Q: What chemical problem does this site pose?

A: The target, a BetI-type transcriptional repressor C-terminal domain-containing protein from Streptomycetaceae, presents a mostly helical surface where leucines and tryptophans lie among charged residues. A nanobody must cover the greasy parts while accommodating the charges. All structures and binding outcomes here are computed from models, not measured.

Q: The target sequence is: MLSRQVPARERLDAFVDLYLPDGHRDPRWTLWLEVWNRSTTADDETRVRQRELELAWHRDLVALLAEGISRGEFRAVDADRFAVRTRALLDGFGTYLVVGLPGIDREQVLGHVGEHLDTSLLPASSI

The starting nanobody is: QVQLQESGGGLVQAGGSLRLSCAASGSDLDFLVIGWYRQAPGKQRELVAHSISESNTEYADSVKGRFTISRDNAKNTVYLQMNSLKPEDTAVYYCNAEEPPPGRRDDDYWGQGTQVTVSS

Here is the predicted structure of the unmutated complex.
Amino acid sequence: MLSRQVPARERLDAFVDLYLPDGHRDPRWTLWLEVWNRSTTADDETRVRQRELELAWHRDLVALLAEGISRGEFRAVDADRFAVRTRALLDGFGTYLVVGLPGIDREQVLGHVGEHLDTSLLPASSI
Amino acid sequence: QVQLQESGGGLVQAGGSLRLSCAASGSDLDFLVIGWYRQAPGKQRELVAHSISESNTEYADSVKGRFTISRDNAKNTVYLQMNSLKPEDTAVYYCNAEEPPPGRRDDDYWGQGTQVTVSS
Repeated sequence: MLSRQVPARERLDAFVDLYLPDGHRDPRWTLWLEVWNRSTTADDETRVRQRELELAWHRDLVALLAEGISRGEFRAVDADRFAVRTRALLDGFGTYLVVGLPGIDREQVLGHVGEHLDTSLLPASSI
Repeated sequence: QVQLQESGGGLVQAGGSLRLSCAASGSDLDFLVIGWYRQAPGKQRELVAHSISESNTEYADSVKGRFTISRDNAKNTVYLQMNSLKPEDTAVYYCNAEEPPPGRRDDDYWGQGTQVTVSS
């Protein structure tokens, strides 16, 4: 429980860092994109397994957001809905990174995500 | 929980071949990045080959053209075919699996290892 003394915003940065691929052809992300590609024709058993994996990550993000909200460090947003939007953003940027989209790198992606989190979660006048 | 069981190691003369097996349980290969690693005495563990998916594989430069990784989804098993073996290939070989939910690095699983010894 060392993280209870760390600001929630910093814990969220750690989450984002773990979520995003290391870069072009990251193996875990490469497989995950193949799973997404197959989902349009996947049988029910495969789709349930895919959803279970996605749900575990979603719950972790919701817990982080809820903690920050309860500590007054984040604005009082709907944590579940915010997590859905944030994951969509991370999935989009993660896809750019793993496919090696020219002109975009990991540092730029972290900057884009950080700006989004700052403007959407932090109290407007506190910083 | 994903469990991995290696088999197929042994003693072989230089120039020979071995086929290692890694049987997975607890998850389907369709949701696992499988890697073969090796560790020689006194050395750090190094990547030998990745099977990211059935059609997506990567090899260390030192084994390219000699080793082939493949999958049998029906048996939930990954193979490492090792040909033209050299004494430098002597090591304990480990199977590794990663589940790919984005951002989960704690789901890394290892087998117990199987010894490969290549005599000159």

How are residues identified?

A: Numbering is sequential along each chain, not by an antibody scheme. Substituted residues are always the nanobody's, and their contact partners the target's. Each trial is compared with the incumbent, the best design so far.

Q: What comes of histidine in place of Phe31, with glutamate in place of Arg104?

A: Phe31, in CDR1, rests against target Val35, Thr46, Arg49, Gln50 and Leu53; Arg104, in CDR3, grazes Arg28, Ala56 and Asp60. The pair ranks far lower, with no reliable pose. Lost hydrophobic cover or the reversed charge could be responsible.

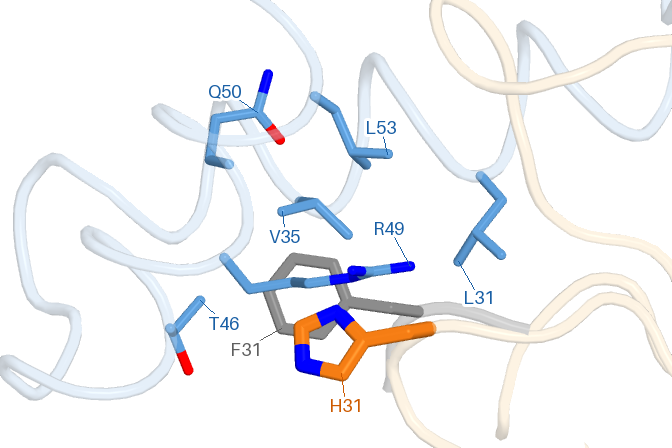
Histidine in place of Phe31 near target Val35, Arg49 and Leu53, with old side chains gray, new ones orange and target residues blue. The close-ups each come from a single predicted structure, whose polar contacts are dashed; the description keeps to bonds found in a majority of the models.

Q: And aspartate in place of Pro100?

A: This CDR3 proline lies against target Arg28, Leu31 and Trp32. The design ranks lower. Aspartate keeps Leu31 and Trp32, but burying a carboxylate against them is probably costly.

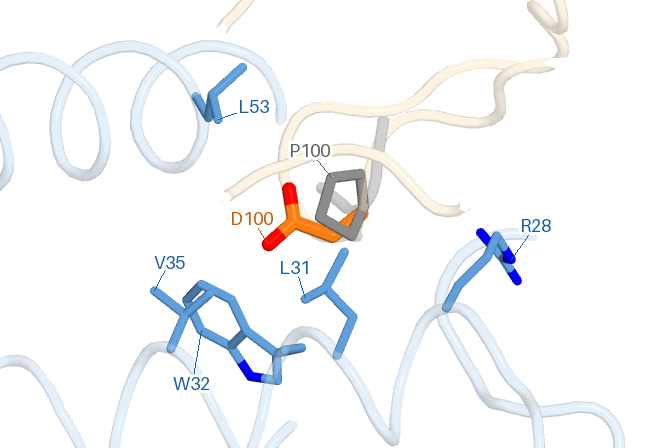
Aspartate in place of Pro100, beside target Arg28, Leu31 and Trp32.

Q: Threonine in place of Pro100?

A: Replacing the same contacts, it ranks about level. Threonine meets Leu31 and Trp32 and hydrogen-bonds to Arg28's backbone, suggesting that an uncharged side chain is tolerated.

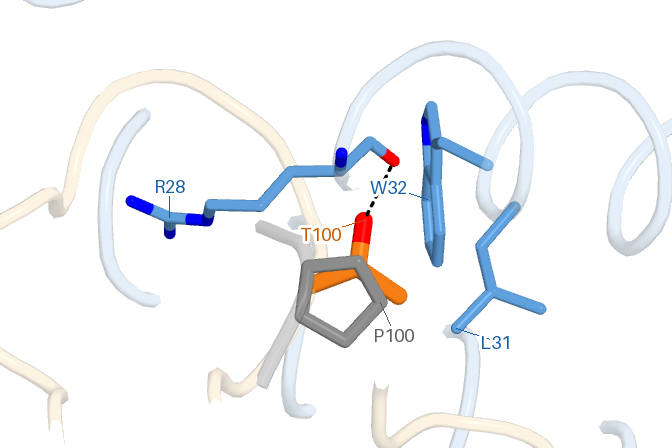
Threonine in place of Pro100, with target Arg28, Leu31 and Trp32.

Q: What about proline in place of Glu98 and glycine in place of Pro101?

A: In CDR3, Glu98 leans on target Arg28, which Pro101 only brushes. Together they rank higher and become the incumbent. Pro98 hardly reaches Arg28, but Gly101's backbone hydrogen-bonds to it; nanobody Pro100 shifts to Leu53, and Arg104 gains a backbone bond to Leu18. The loop seems to resettle, though neither substitution can be credited alone.

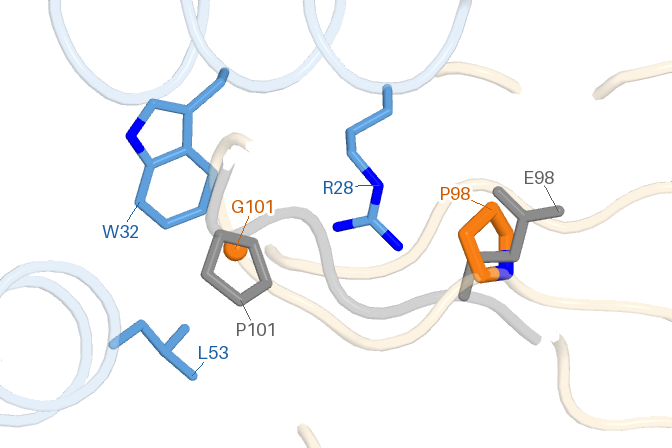
Proline in place of Glu98 and glycine in place of Pro101, near target Arg28 and Trp32.

Q: Tyrosine in place of Ile52, with glycine in place of Pro100?

A: Ile52, in CDR2, covers target Pro27, Thr30 and Leu31, while Pro100 meets Leu53. The ranking falls far lower, and no dependable pose emerges. Tyrosine may be too bulky, or consecutive glycines may slacken CDR3.

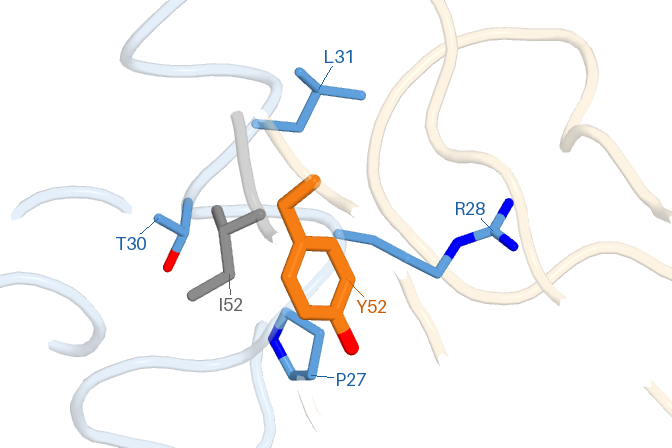
Tyrosine in place of Ile52, by target Pro27, Thr30 and Leu31.

Q: Leucine in place of Gly101 and proline in place of Gly103?

A: Both glycines hydrogen-bond to target Arg28 through their backbones. This variant ranks lower. Leu101 contacts Arg28, Trp29 and Trp32, and Pro103 contacts Leu18 and Arg28, but those hydrogen bonds vanish, as does Arg104's to Leu18. Added packing apparently cannot make up for them.

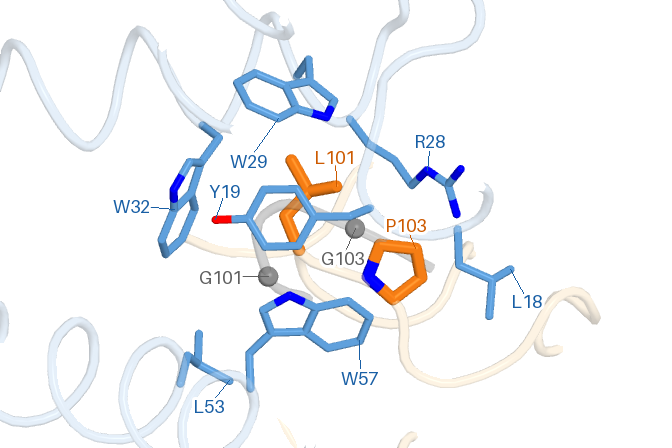
Leucine in place of Gly101 and proline in place of Gly103, among target Leu18, Arg28, Trp29 and Trp32.

Q: How about valine in place of Leu32, valine in place of Gly101 and tyrosine in place of Arg105?

A: Leu32 skims target Leu31, Gly101 bonds to Arg28, and Arg105 lies on Trp57 while forming a salt bridge with Asp60. The combination ranks lower. Val32 changes little, Val101 trades its bond for contact with Leu53, and Tyr105 finds no steady partner. Either loss could matter, although Arg104 takes over the bridge.

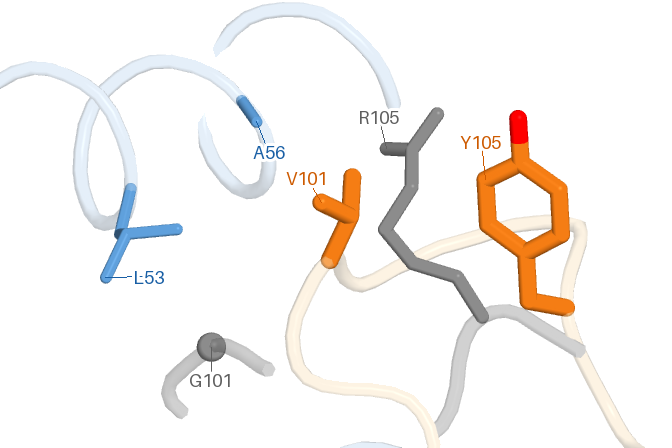
Valine in place of Gly101 and tyrosine in place of Arg105 near target Leu53 and Ala56, with the old nanobody overlaid on the new pose.

Q: Tryptophan in place of Phe31?

A: In the incumbent, Phe31 touches target Trp32, Val35, Arg49, Gln50 and Leu53. Tryptophan ranks higher and is carried forward. It meets Thr46 instead of Trp32 and keeps the rest, its broader ring probably covering this patch more fully.

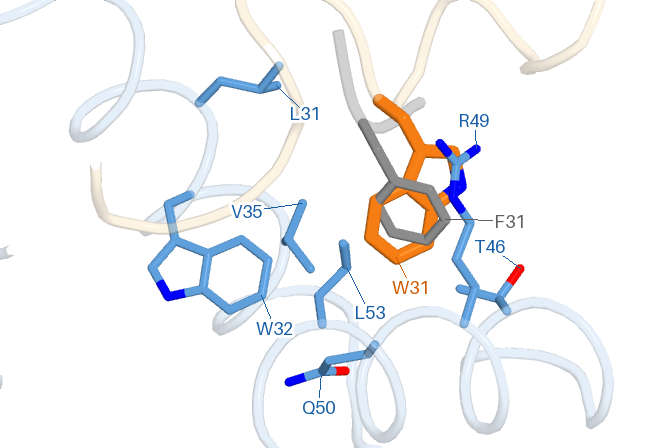
Tryptophan in place of Phe31, amid target Val35, Thr46, Arg49, Gln50 and Leu53.

Q: Phenylalanine in place of Trp31, with valine in place of Pro100?

A: Trp31 occupies that patch, and Pro100 touches target Leu53. The result ranks lower. Phe31 keeps the same partners, and Val100 moves onto Leu31 and Trp32. Given the previous trial, the smaller ring is the likelier cause.

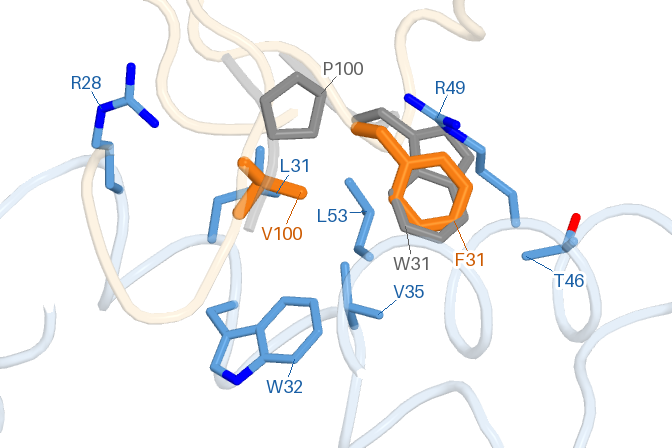
Phenylalanine in place of Trp31 and valine in place of Pro100, near target Leu31, Trp32 and Val35.

Q: Leucine in place of Pro98, valine in place of Pro100 and tyrosine in place of Asp106?

A: Pro98 grazes target Arg28, Pro100 meets Leu53, and Asp106 has no lasting contact. Ranking higher, this set becomes the incumbent. Leu98 settles against Pro27 and Arg28, Val100 against Leu31 and Trp32, and the backbones of nanobody Glu99, Gly101 and Tyr106 bond to Arg28. Hydrophobic cover plus backbone bonding plausibly explains the joint gain.

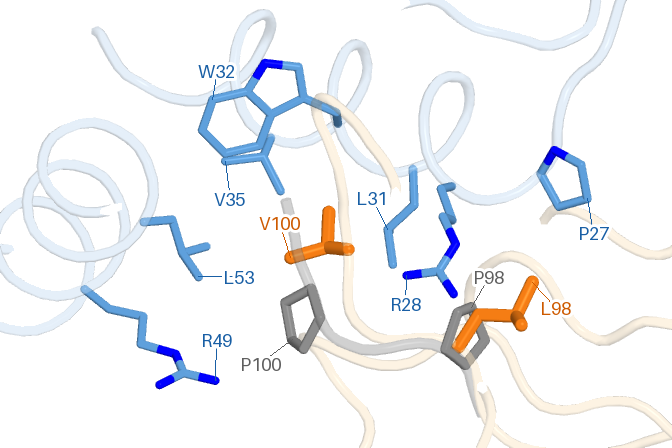
Leucine in place of Pro98 and valine in place of Pro100, against target Pro27, Arg28, Leu31 and Trp32.

Q: Methionine in place of Asp30?

A: This CDR1 aspartate scarcely reaches target Leu31. The ranking is essentially unchanged, so the incumbent stays. Methionine only brushes Leu31, Arg38 and Thr46, probably too lightly to matter.

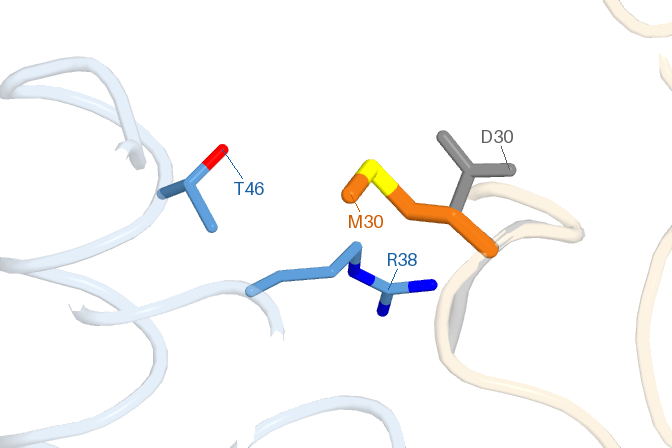
Methionine in place of Asp30, near target Arg38 and Thr46.

Q: Phenylalanine in place of Trp31, with valine in place of Ile52?

A: Trp31 holds the patch around target Val35, and Ile52 covers Pro27, Thr30 and Leu31. These rank lower. Both smaller residues keep their partners, perhaps less snugly, and nanobody Asn56 loses a hydrogen bond to Glu34, as Gly101 does to Arg28's backbone.

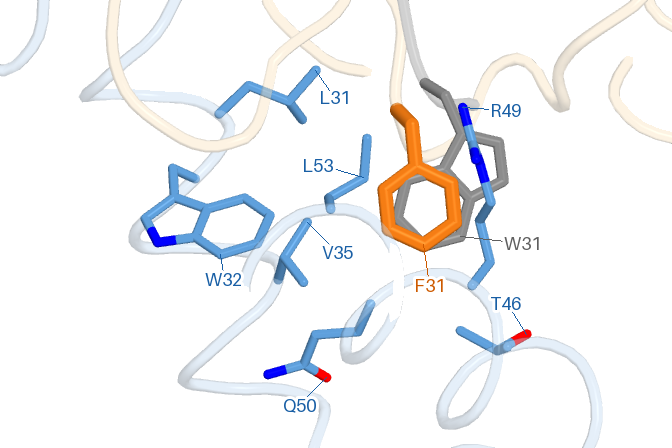
Phenylalanine in place of Trp31, with target Val35, Arg49 and Leu53.

Q: Phenylalanine in place of Tyr106?

A: Tyr106 bonds to target Arg28 through its backbone. The two designs rank about equally, and tyrosine stays. The bond survives, so the hydroxyl appears dispensable.

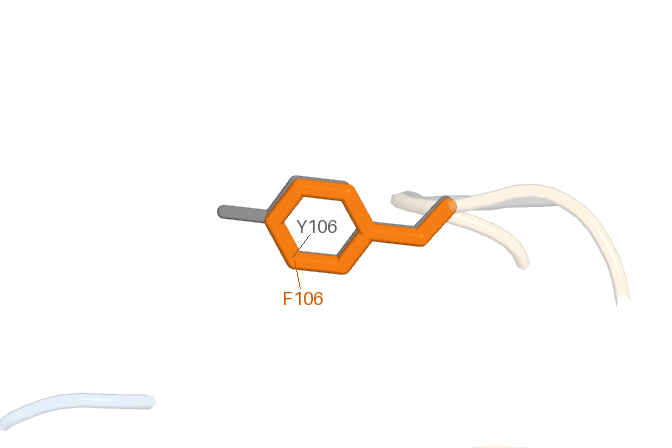
Phenylalanine in place of Tyr106, with no target residue close enough to draw.

Q: Asparagine in place of Asp28?

A: Asp28, in CDR1, has no stable partner in the incumbent. The ranking holds about steady, and aspartate remains. Asparagine finds no partner either, so this charge seems unimportant.

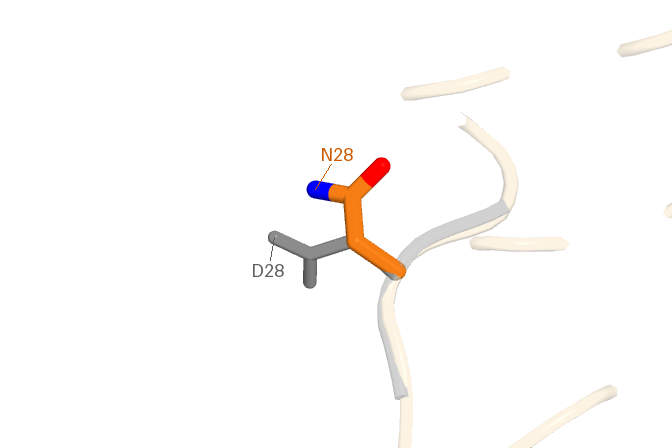
Asparagine in place of Asp28, with no target residue near enough to show.

Q: Valine in place of Ile52, glycine in place of Ser53 and glutamine in place of Leu98?

A: Ile52 covers target Pro27, Thr30 and Leu31, Ser53 hydrogen-bonds to Glu34, and Leu98 lies on Pro27 and Arg28. The trio ranks lower. Val52 keeps its partners, Gly53 loses the bond, and Gln98 hydrogen-bonds to Arg28 but leaves Pro27. Thinner cover and the missing hydroxyl may both contribute.

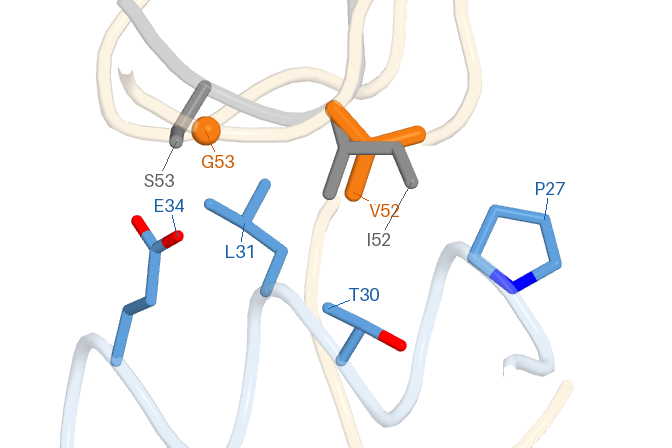
Valine in place of Ile52 and glycine in place of Ser53, beside target Pro27, Leu31 and Glu34.

Q: Histidine in place of Pro102 and glutamate in place of Asp107?

A: Pro102 nestles among target Tyr19, Trp29, Trp32 and Trp57, while Asp107 skims Arg28. This design ranks far lower. His102 merely grazes Trp57, Glu107 still skims Arg28, and Gly101 loses its backbone bond. Losing proline's fit among the aromatic rings is the likelier cause, though it is not isolated.

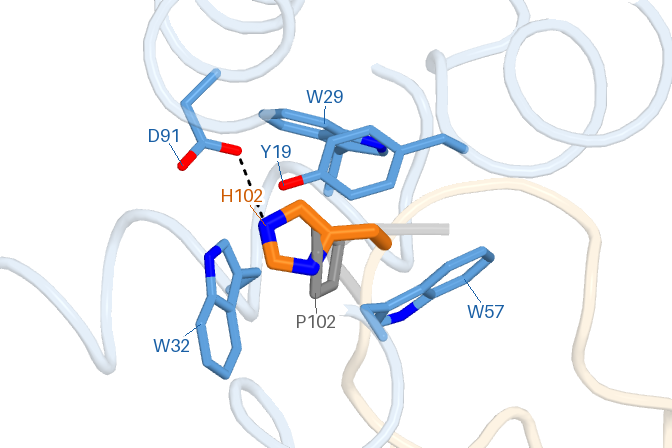
Histidine in place of Pro102, by target Tyr19, Trp29, Trp32 and Trp57.

Q: Which design is best overall?

A: The incumbent carrying Trp31, Leu98, Val100, Gly101 and Tyr106 ranks far higher than the start, with a confidently predicted interface.

Its sequence is: QVQLQESGGGLVQAGGSLRLSCAASGSDLDWLVIGWYRQAPGKQRELVAHSISESNTEYADSVKGRFTISRDNAKNTVYLQMNSLKPEDTAVYYCNALEVGPGRRYDDYWGQGTQVTVSS

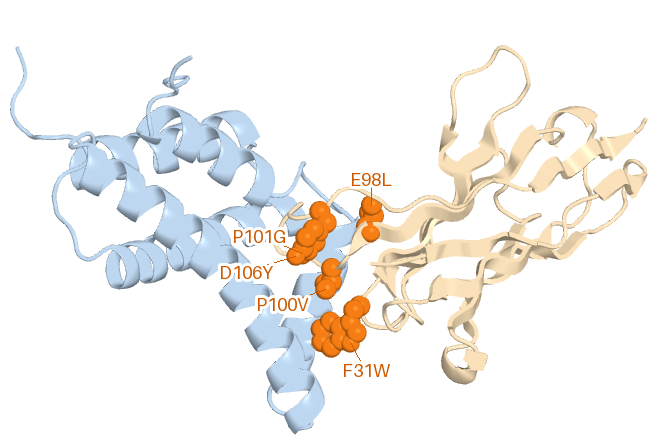
The final complex, target pale blue and nanobody pale orange, with side chains that differ from the start as orange spheres.

Q: What does this target want from a binder?

A: The predictions favor a large aromatic at nanobody position 31, against target Val35, Arg49 and Leu53. They also favor designs with aliphatic side chains at 52, 98 and 100 covering target Pro27, Leu31 and Trp32, serine at 53 bonding to Glu34, and arginine at 105 pairing with Asp60. In CDR3, the preferred arrangement has glycines at 101 and 103, backbone bonds to target Arg28, and proline at 102 among the aromatics. Nanobody positions 28 and 30 look tolerant.

The predictions argue against aspartate at 100 and a smaller ring at 31. Less certainly, since these come with other substitutions, they also disfavor resizing Ile52, adding bulk at 101 and replacing Pro102.